The starting design was a 120-residue nanobody set against a helix of the UPF0102 protein COC03_04570, from Alphaproteobacteria. All structures and binding effects described here came from computation, not from measurement.

Target sequence: MNKATRRQTRKQTRKQAEQRGRRAETFAAWFLRLKGYRILEIRQKTPHGEIDLIAMKGNILAIVEVKRRPTLALAQEALHNADLSRIEEAAYHYQAKHTKWDNKTIRFDAVFAAKGLRIKHVKDAWRGY

Starting nanobody: EVQLVESGGGLVQPGGSLTLSCAASGFTFSNYIMAWYRQAPGKKRELVAGVSPGGSAFYMDSVKGRFTISRDNAKNSVYLQMNSLRAEDTAVYYCAALNLAGPRPKADYWGQGTLVTVSS

Residues are numbered sequentially along each chain, not by an antibody scheme. The target helix presented the hydrophobic side chains of Phe27, Trp30, Phe31 and Leu34, along with the charged Arg33. The binder met the hydrophobic group with Ile33 from CDR1, with Ser52, Pro53, Ser56 and Phe58 from CDR2, and with framework Leu47, while framework Tyr37 hydrogen-bonded to the backbone of target Leu34. In CDR3, Leu98 and Leu100 lay against the helix, and the loop held target Arg33 through backbone hydrogen bonds and a salt bridge from Asp108.

The first mutant changed the binder's leucine 100 to phenylalanine and ranked far worse than the start. The leucine had rested against target Ala29 and Trp30. With phenylalanine, the nanobody could not be placed reliably, so the new contacts were unknown. A larger, rigid ring may have been difficult to fit so close to the helix.

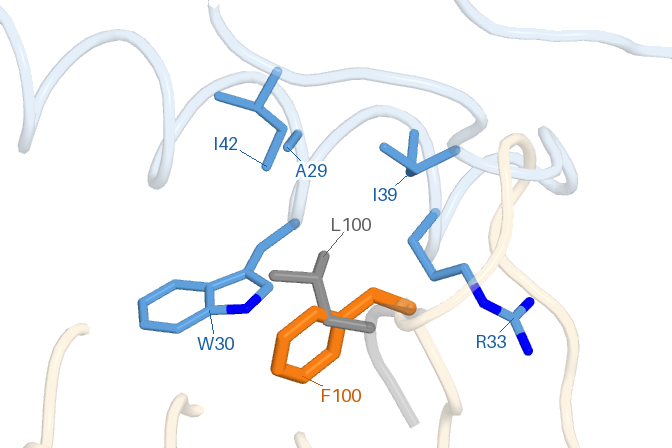
Leucine 100 to phenylalanine, overlaid on the earlier design's pose, with the old side chain gray, the new one orange, and target Ala29, Trp30, Arg33, Ile39 and Ile42 blue. Only one of the repeated predictions is pictured each time, with dashes for its possible hydrogen bonds; the text counts only contacts that most of the models share.

Changing serine 52 to alanine in CDR2 left the ranking about the same. Both small side chains touched target Trp30, which suggested that the serine hydroxyl contributed little. The starting design remained the running best.

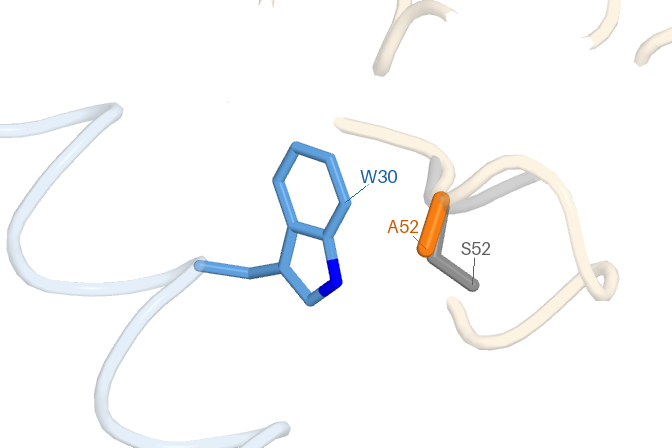
Serine 52 to alanine, beside target Trp30.

For leucine 98 to lysine in CDR3, the predicted effect was strongly negative. Leucine had lain against target Arg33 and Leu34, whereas the mutant gave no trustworthy arrangement of the complex. A positive charge was probably a poor neighbour for both an arginine and a hydrophobic leucine.

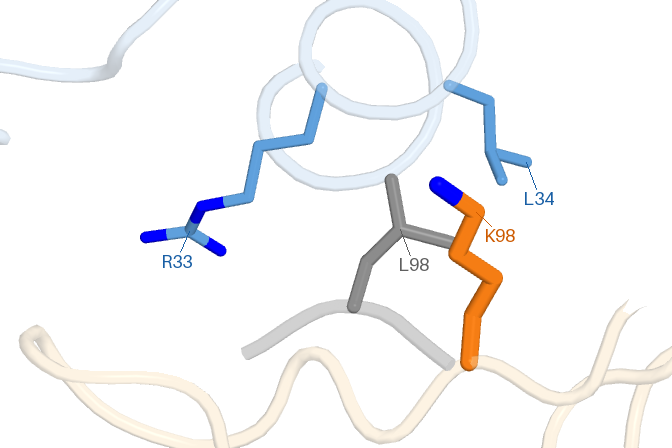
Leucine 98 to lysine, with target Arg33 and Leu34.

Next came serine 52 to glycine, which ranked worse. Serine had touched target Trp30, but this mutant's position on the target was uncertain. Since alanine had been tolerated, the likely cost was losing the last side-chain carbon, or making CDR2 more flexible.

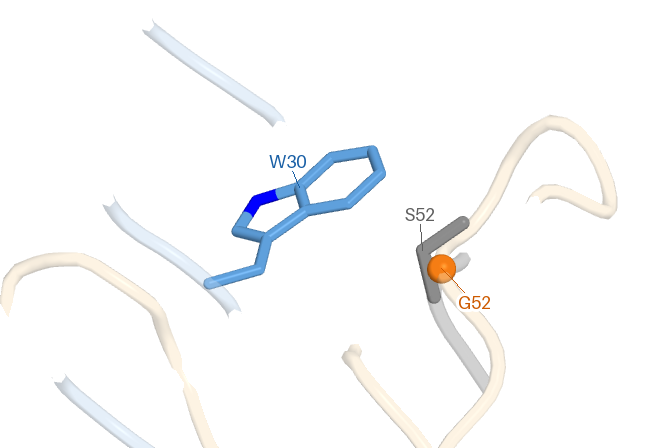
Serine 52 to glycine, near target Trp30.

With serine 52 to leucine, the modelled interaction got much stronger. Leucine kept the contact with target Trp30 and also reached Leu117 on a target strand, apparently bridging hydrophobic surfaces that the smaller residues could not span. The surrounding interface shifted too. Binder Phe58 reached target Leu117, and binder Leu47 and Met60 met target Phe31, while binder Ile33 and Leu47 left target Leu34 and binder Pro53 left Trp30. This mutant became the running best.

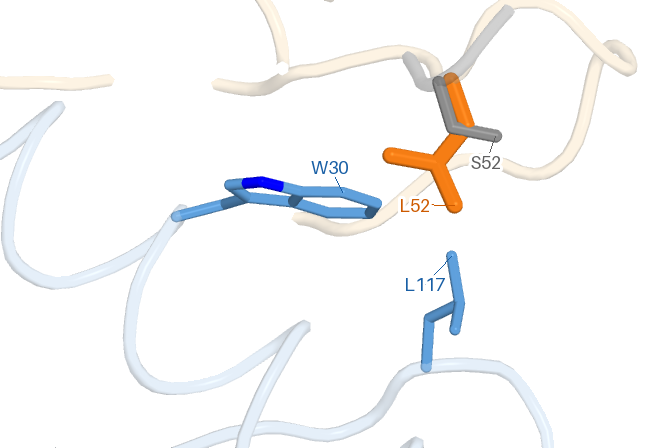
Serine 52 to leucine, with the old binder overlaid on the new pose beside target Trp30 and Leu117.

On that background, changing isoleucine 33 to valine in CDR1 ranked far worse. Isoleucine had sat against target Trp30, but valine lost that contact and only grazed target Leu34. Binder Phe58 also parted from target Leu117. Both side chains are branched and hydrophobic, so the reach of a single extra carbon seemed to matter.

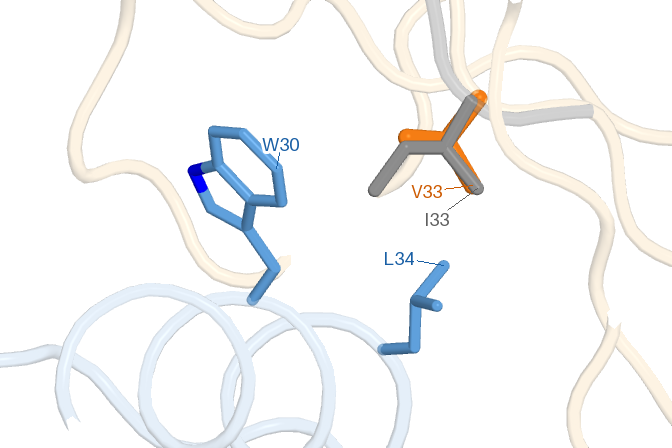
Isoleucine 33 to valine, with target Trp30 and Leu34.

Isoleucine 33 to glycine had a large negative predicted effect. Glycine scarcely reached target Trp30, and binder Leu52 and Phe58 both lost target Leu117. Taken with the valine result, this suggested that isoleucine filled the space beside the tryptophan and helped seat CDR2 against the strand.

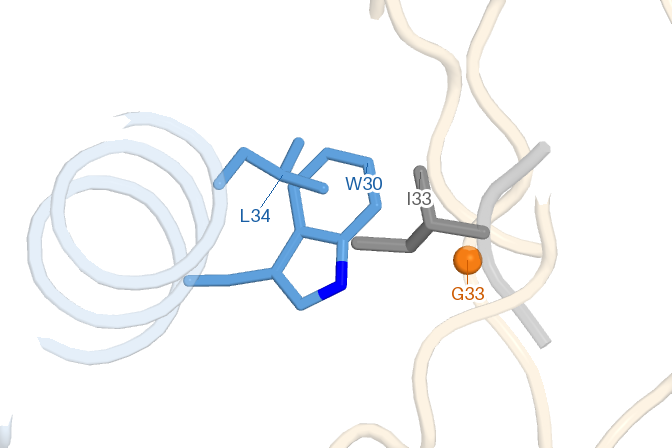
Isoleucine 33 to glycine, with target Trp30 and Leu34.

When the change was glycine 102 to glutamate in CDR3, the modelled interaction got weaker. The backbone here still hydrogen-bonded to target Arg33, but the backbones of binder Leu100 and Ala101 lost their bonds to target Trp30 and Arg33, respectively. Glycine allows backbone angles that other residues disfavor, so glutamate may have distorted the loop.

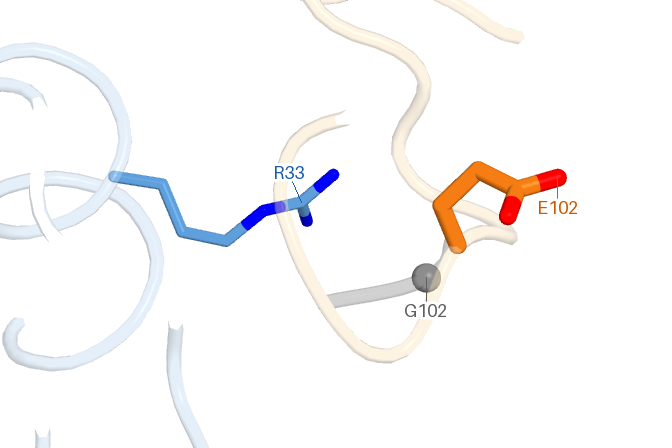
Glycine 102 to glutamate, beside target Arg33.

The mutant carrying phenylalanine 58 to leucine in CDR2 ranked far worse. The ring had spanned target Phe27, Phe31, Leu34 and Leu117, whereas leucine retained only the phenylalanines. Binder Leu52 also lost target Leu117, and binder Leu47 and Met60 lost target Phe31. This broad patch appeared to need more surface than leucine offered.

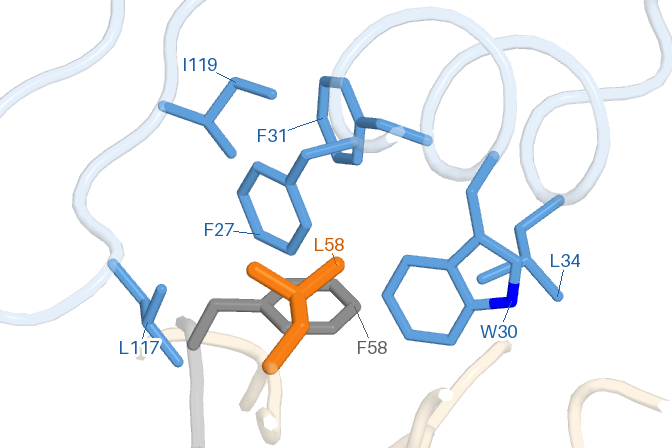
Phenylalanine 58 to leucine, among target Phe27, Trp30, Phe31, Leu34, Leu117 and Ile119.

Proline 103 to leucine, in CDR3, had a positive predicted effect. Both residues lay against Ile39 on a target strand and formed a hydrogen bond with it, backbone to backbone. Binder Ala101 lost its bond to target Arg33, so the contacts did not explain the gain. Freedom from the proline ring may have let the loop settle more comfortably. The change joined Leu52 in the running best.

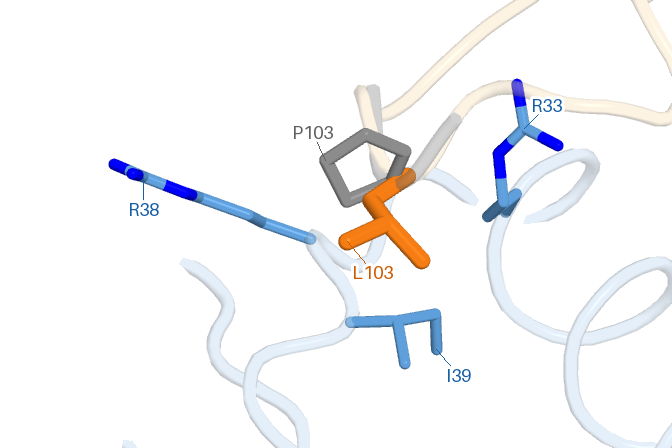
Proline 103 to leucine, with target Arg33, Arg38 and Ile39.

Changing lysine 106 to glycine, further along CDR3, made the modelled interaction stronger. The main-chain hydrogen bond with target Arg33 persisted, and no new contact appeared. One plausible reason for the gain was the removal of a positive charge near that arginine. Gly106 was carried forward with Leu52 and Leu103.

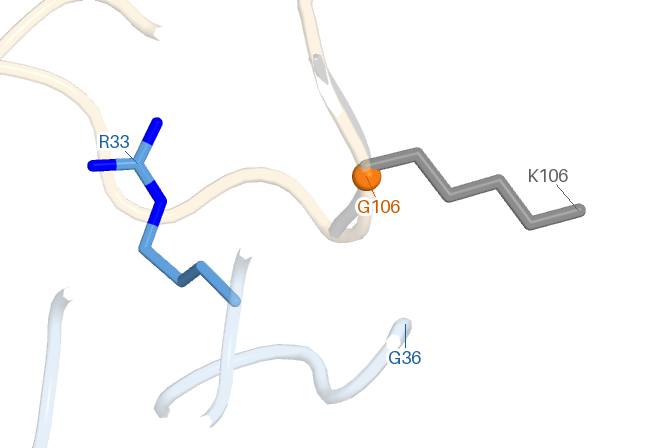
Lysine 106 to glycine, near target Arg33 and Gly36.

The predicted effect of arginine 104 to glutamine was roughly neutral, and the running best stood. This CDR3 position bonded to target Arg33 through its backbone, which glutamine could do equally well. Elsewhere, binder Lys64 came near the like-charged target Arg118. Removing a positive charge from the loop was therefore not always a benefit.

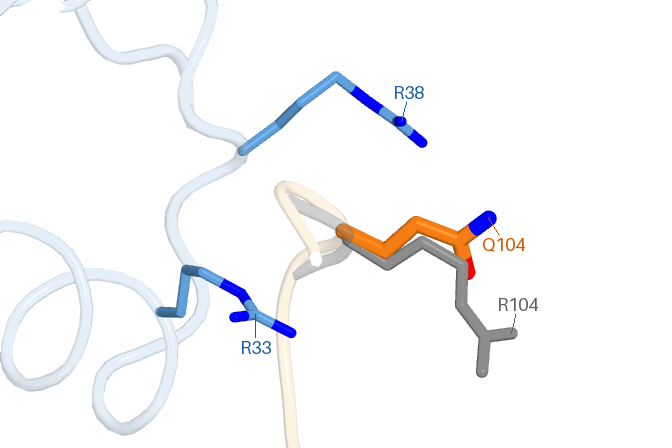
Arginine 104 to glutamine, with target Arg33 and Arg38.

A change of leucine 52 to serine ranked far worse. Serine only brushed target Trp30 and did not reach Leu117. Binder Phe58 exchanged target Leu117 for Ile119, and binder Ser56 met target Phe27, but these shifts did not compensate. Even with the altered CDR3, the hydrophobic bridge at position 52 seemed necessary.

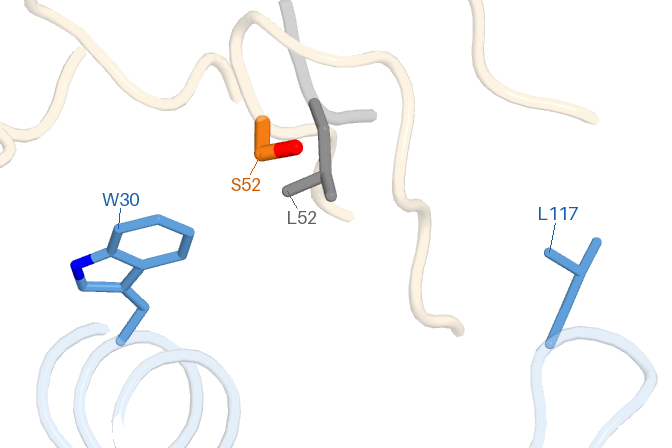
Leucine 52 to serine, with target Trp30 and Leu117.

With asparagine 99 to histidine in CDR3, the modelled interaction was essentially unchanged. The backbone hydrogen bond to target Arg33 survived, and binder Lys64 again approached target Arg118. Neither side chain at position 99 contacted the target, which probably explained the tolerance. Asparagine was retained.

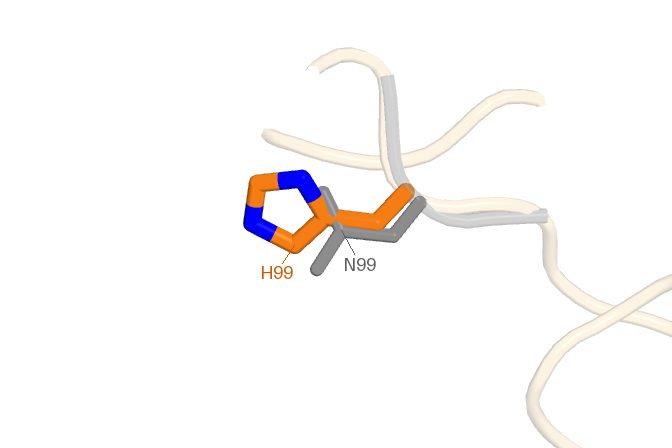
Asparagine 99 to histidine, with no target residue close enough to be drawn.

Leucine 98 to lysine, now made on the current running best, had a strongly negative predicted effect. Lysine lay against target Trp30, Arg33 and Leu34, just as leucine had. However, binder Asn99 and Leu100 lost their backbone hydrogen bonds to the helix, and binder Tyr37 no longer rested on target Leu34. A new salt bridge between binder Asp61 and target Lys120 did not offset this. As before, the likely problem was a positive charge in a largely hydrophobic site beside an arginine.

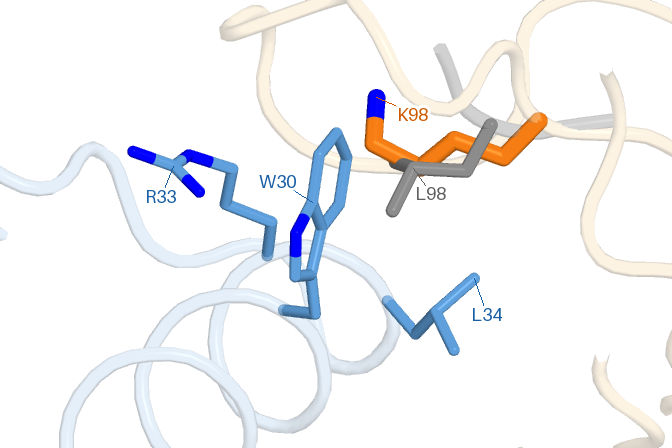
Leucine 98 to lysine, against target Trp30, Arg33 and Leu34.

The mutant with arginine 104 to leucine ranked about level with the running best and was not kept. The backbone bond to target Arg33 remained, and binder Lys64 drew near target Arg118. Charged, polar and hydrophobic residues had all fared alike here, consistent with a position that worked through its main chain.

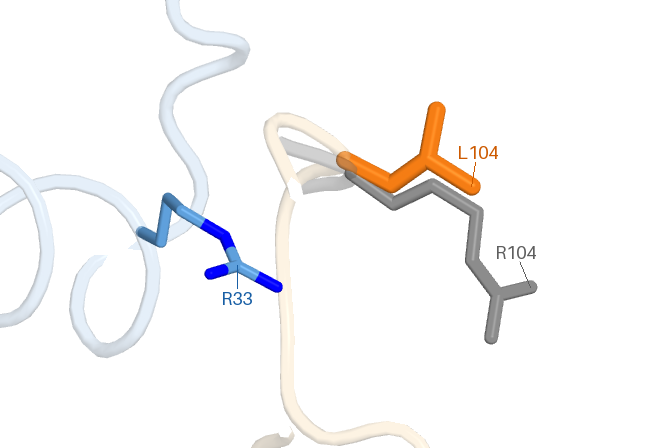
Arginine 104 to leucine, beside target Arg33.

Glycine 106 to tryptophan made little difference to the ranking, so glycine stayed. Tryptophan preserved the main-chain bond with target Arg33 and added contacts with target Leu34, Lys35 and Gly36, without a predicted benefit. Because the smallest and largest residues performed similarly, the earlier gain here probably came from losing lysine rather than from making room.

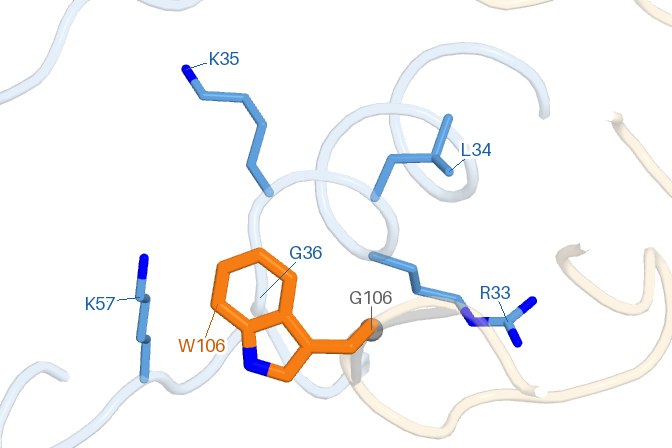
Glycine 106 to tryptophan, with target Arg33, Leu34, Lys35, Gly36 and Lys57.

The best design overall combined serine 52 to leucine, proline 103 to leucine and lysine 106 to glycine. It ranked far better than the start, and its interface was predicted with confidence.

Final nanobody: EVQLVESGGGLVQPGGSLTLSCAASGFTFSNYIMAWYRQAPGKKRELVAGVLPGGSAFYMDSVKGRFTISRDNAKNSVYLQMNSLRAEDTAVYYCAALNLAGLRPGADYWGQGTLVTVSS

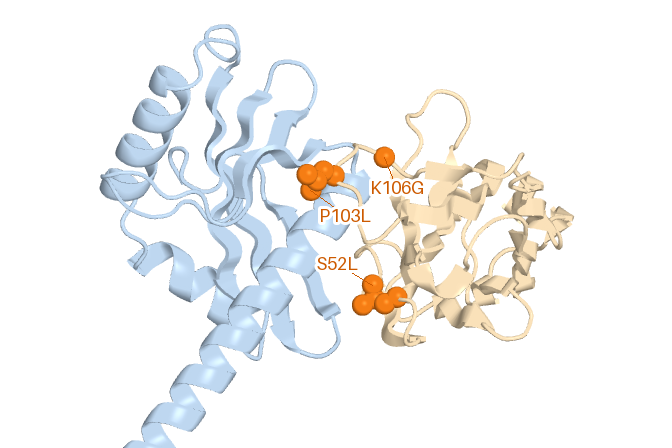
The whole final complex, with the target pale blue, the binder pale orange, and side chains that differ from the start as orange spheres.

The predictions favored a binder that closely covered the target's hydrophobic patch of Phe27, Trp30, Phe31, Leu34 and Leu117. On the binder, this meant isoleucine at 33 to reach the tryptophan, leucine at 52 to link helix and strand, a broad aromatic ring at 58, and leucines at 98 and 100 against the helix. Framework Tyr37, Leu47 and Met60 completed that surface, although they were never varied.

They also favored a CDR3 whose backbone could hydrogen-bond to target Arg33 and Ile39, with glycine at binder position 102, leucine at 103 and an uncharged residue at 106. Positions 99 and 104 accepted each side chain tried. The choices to avoid, by these predictions, were smaller side chains at 33, 52 or 58, phenylalanine at 100, glutamate at 102, and lysine at 98 or 106, close to the target's Arg33.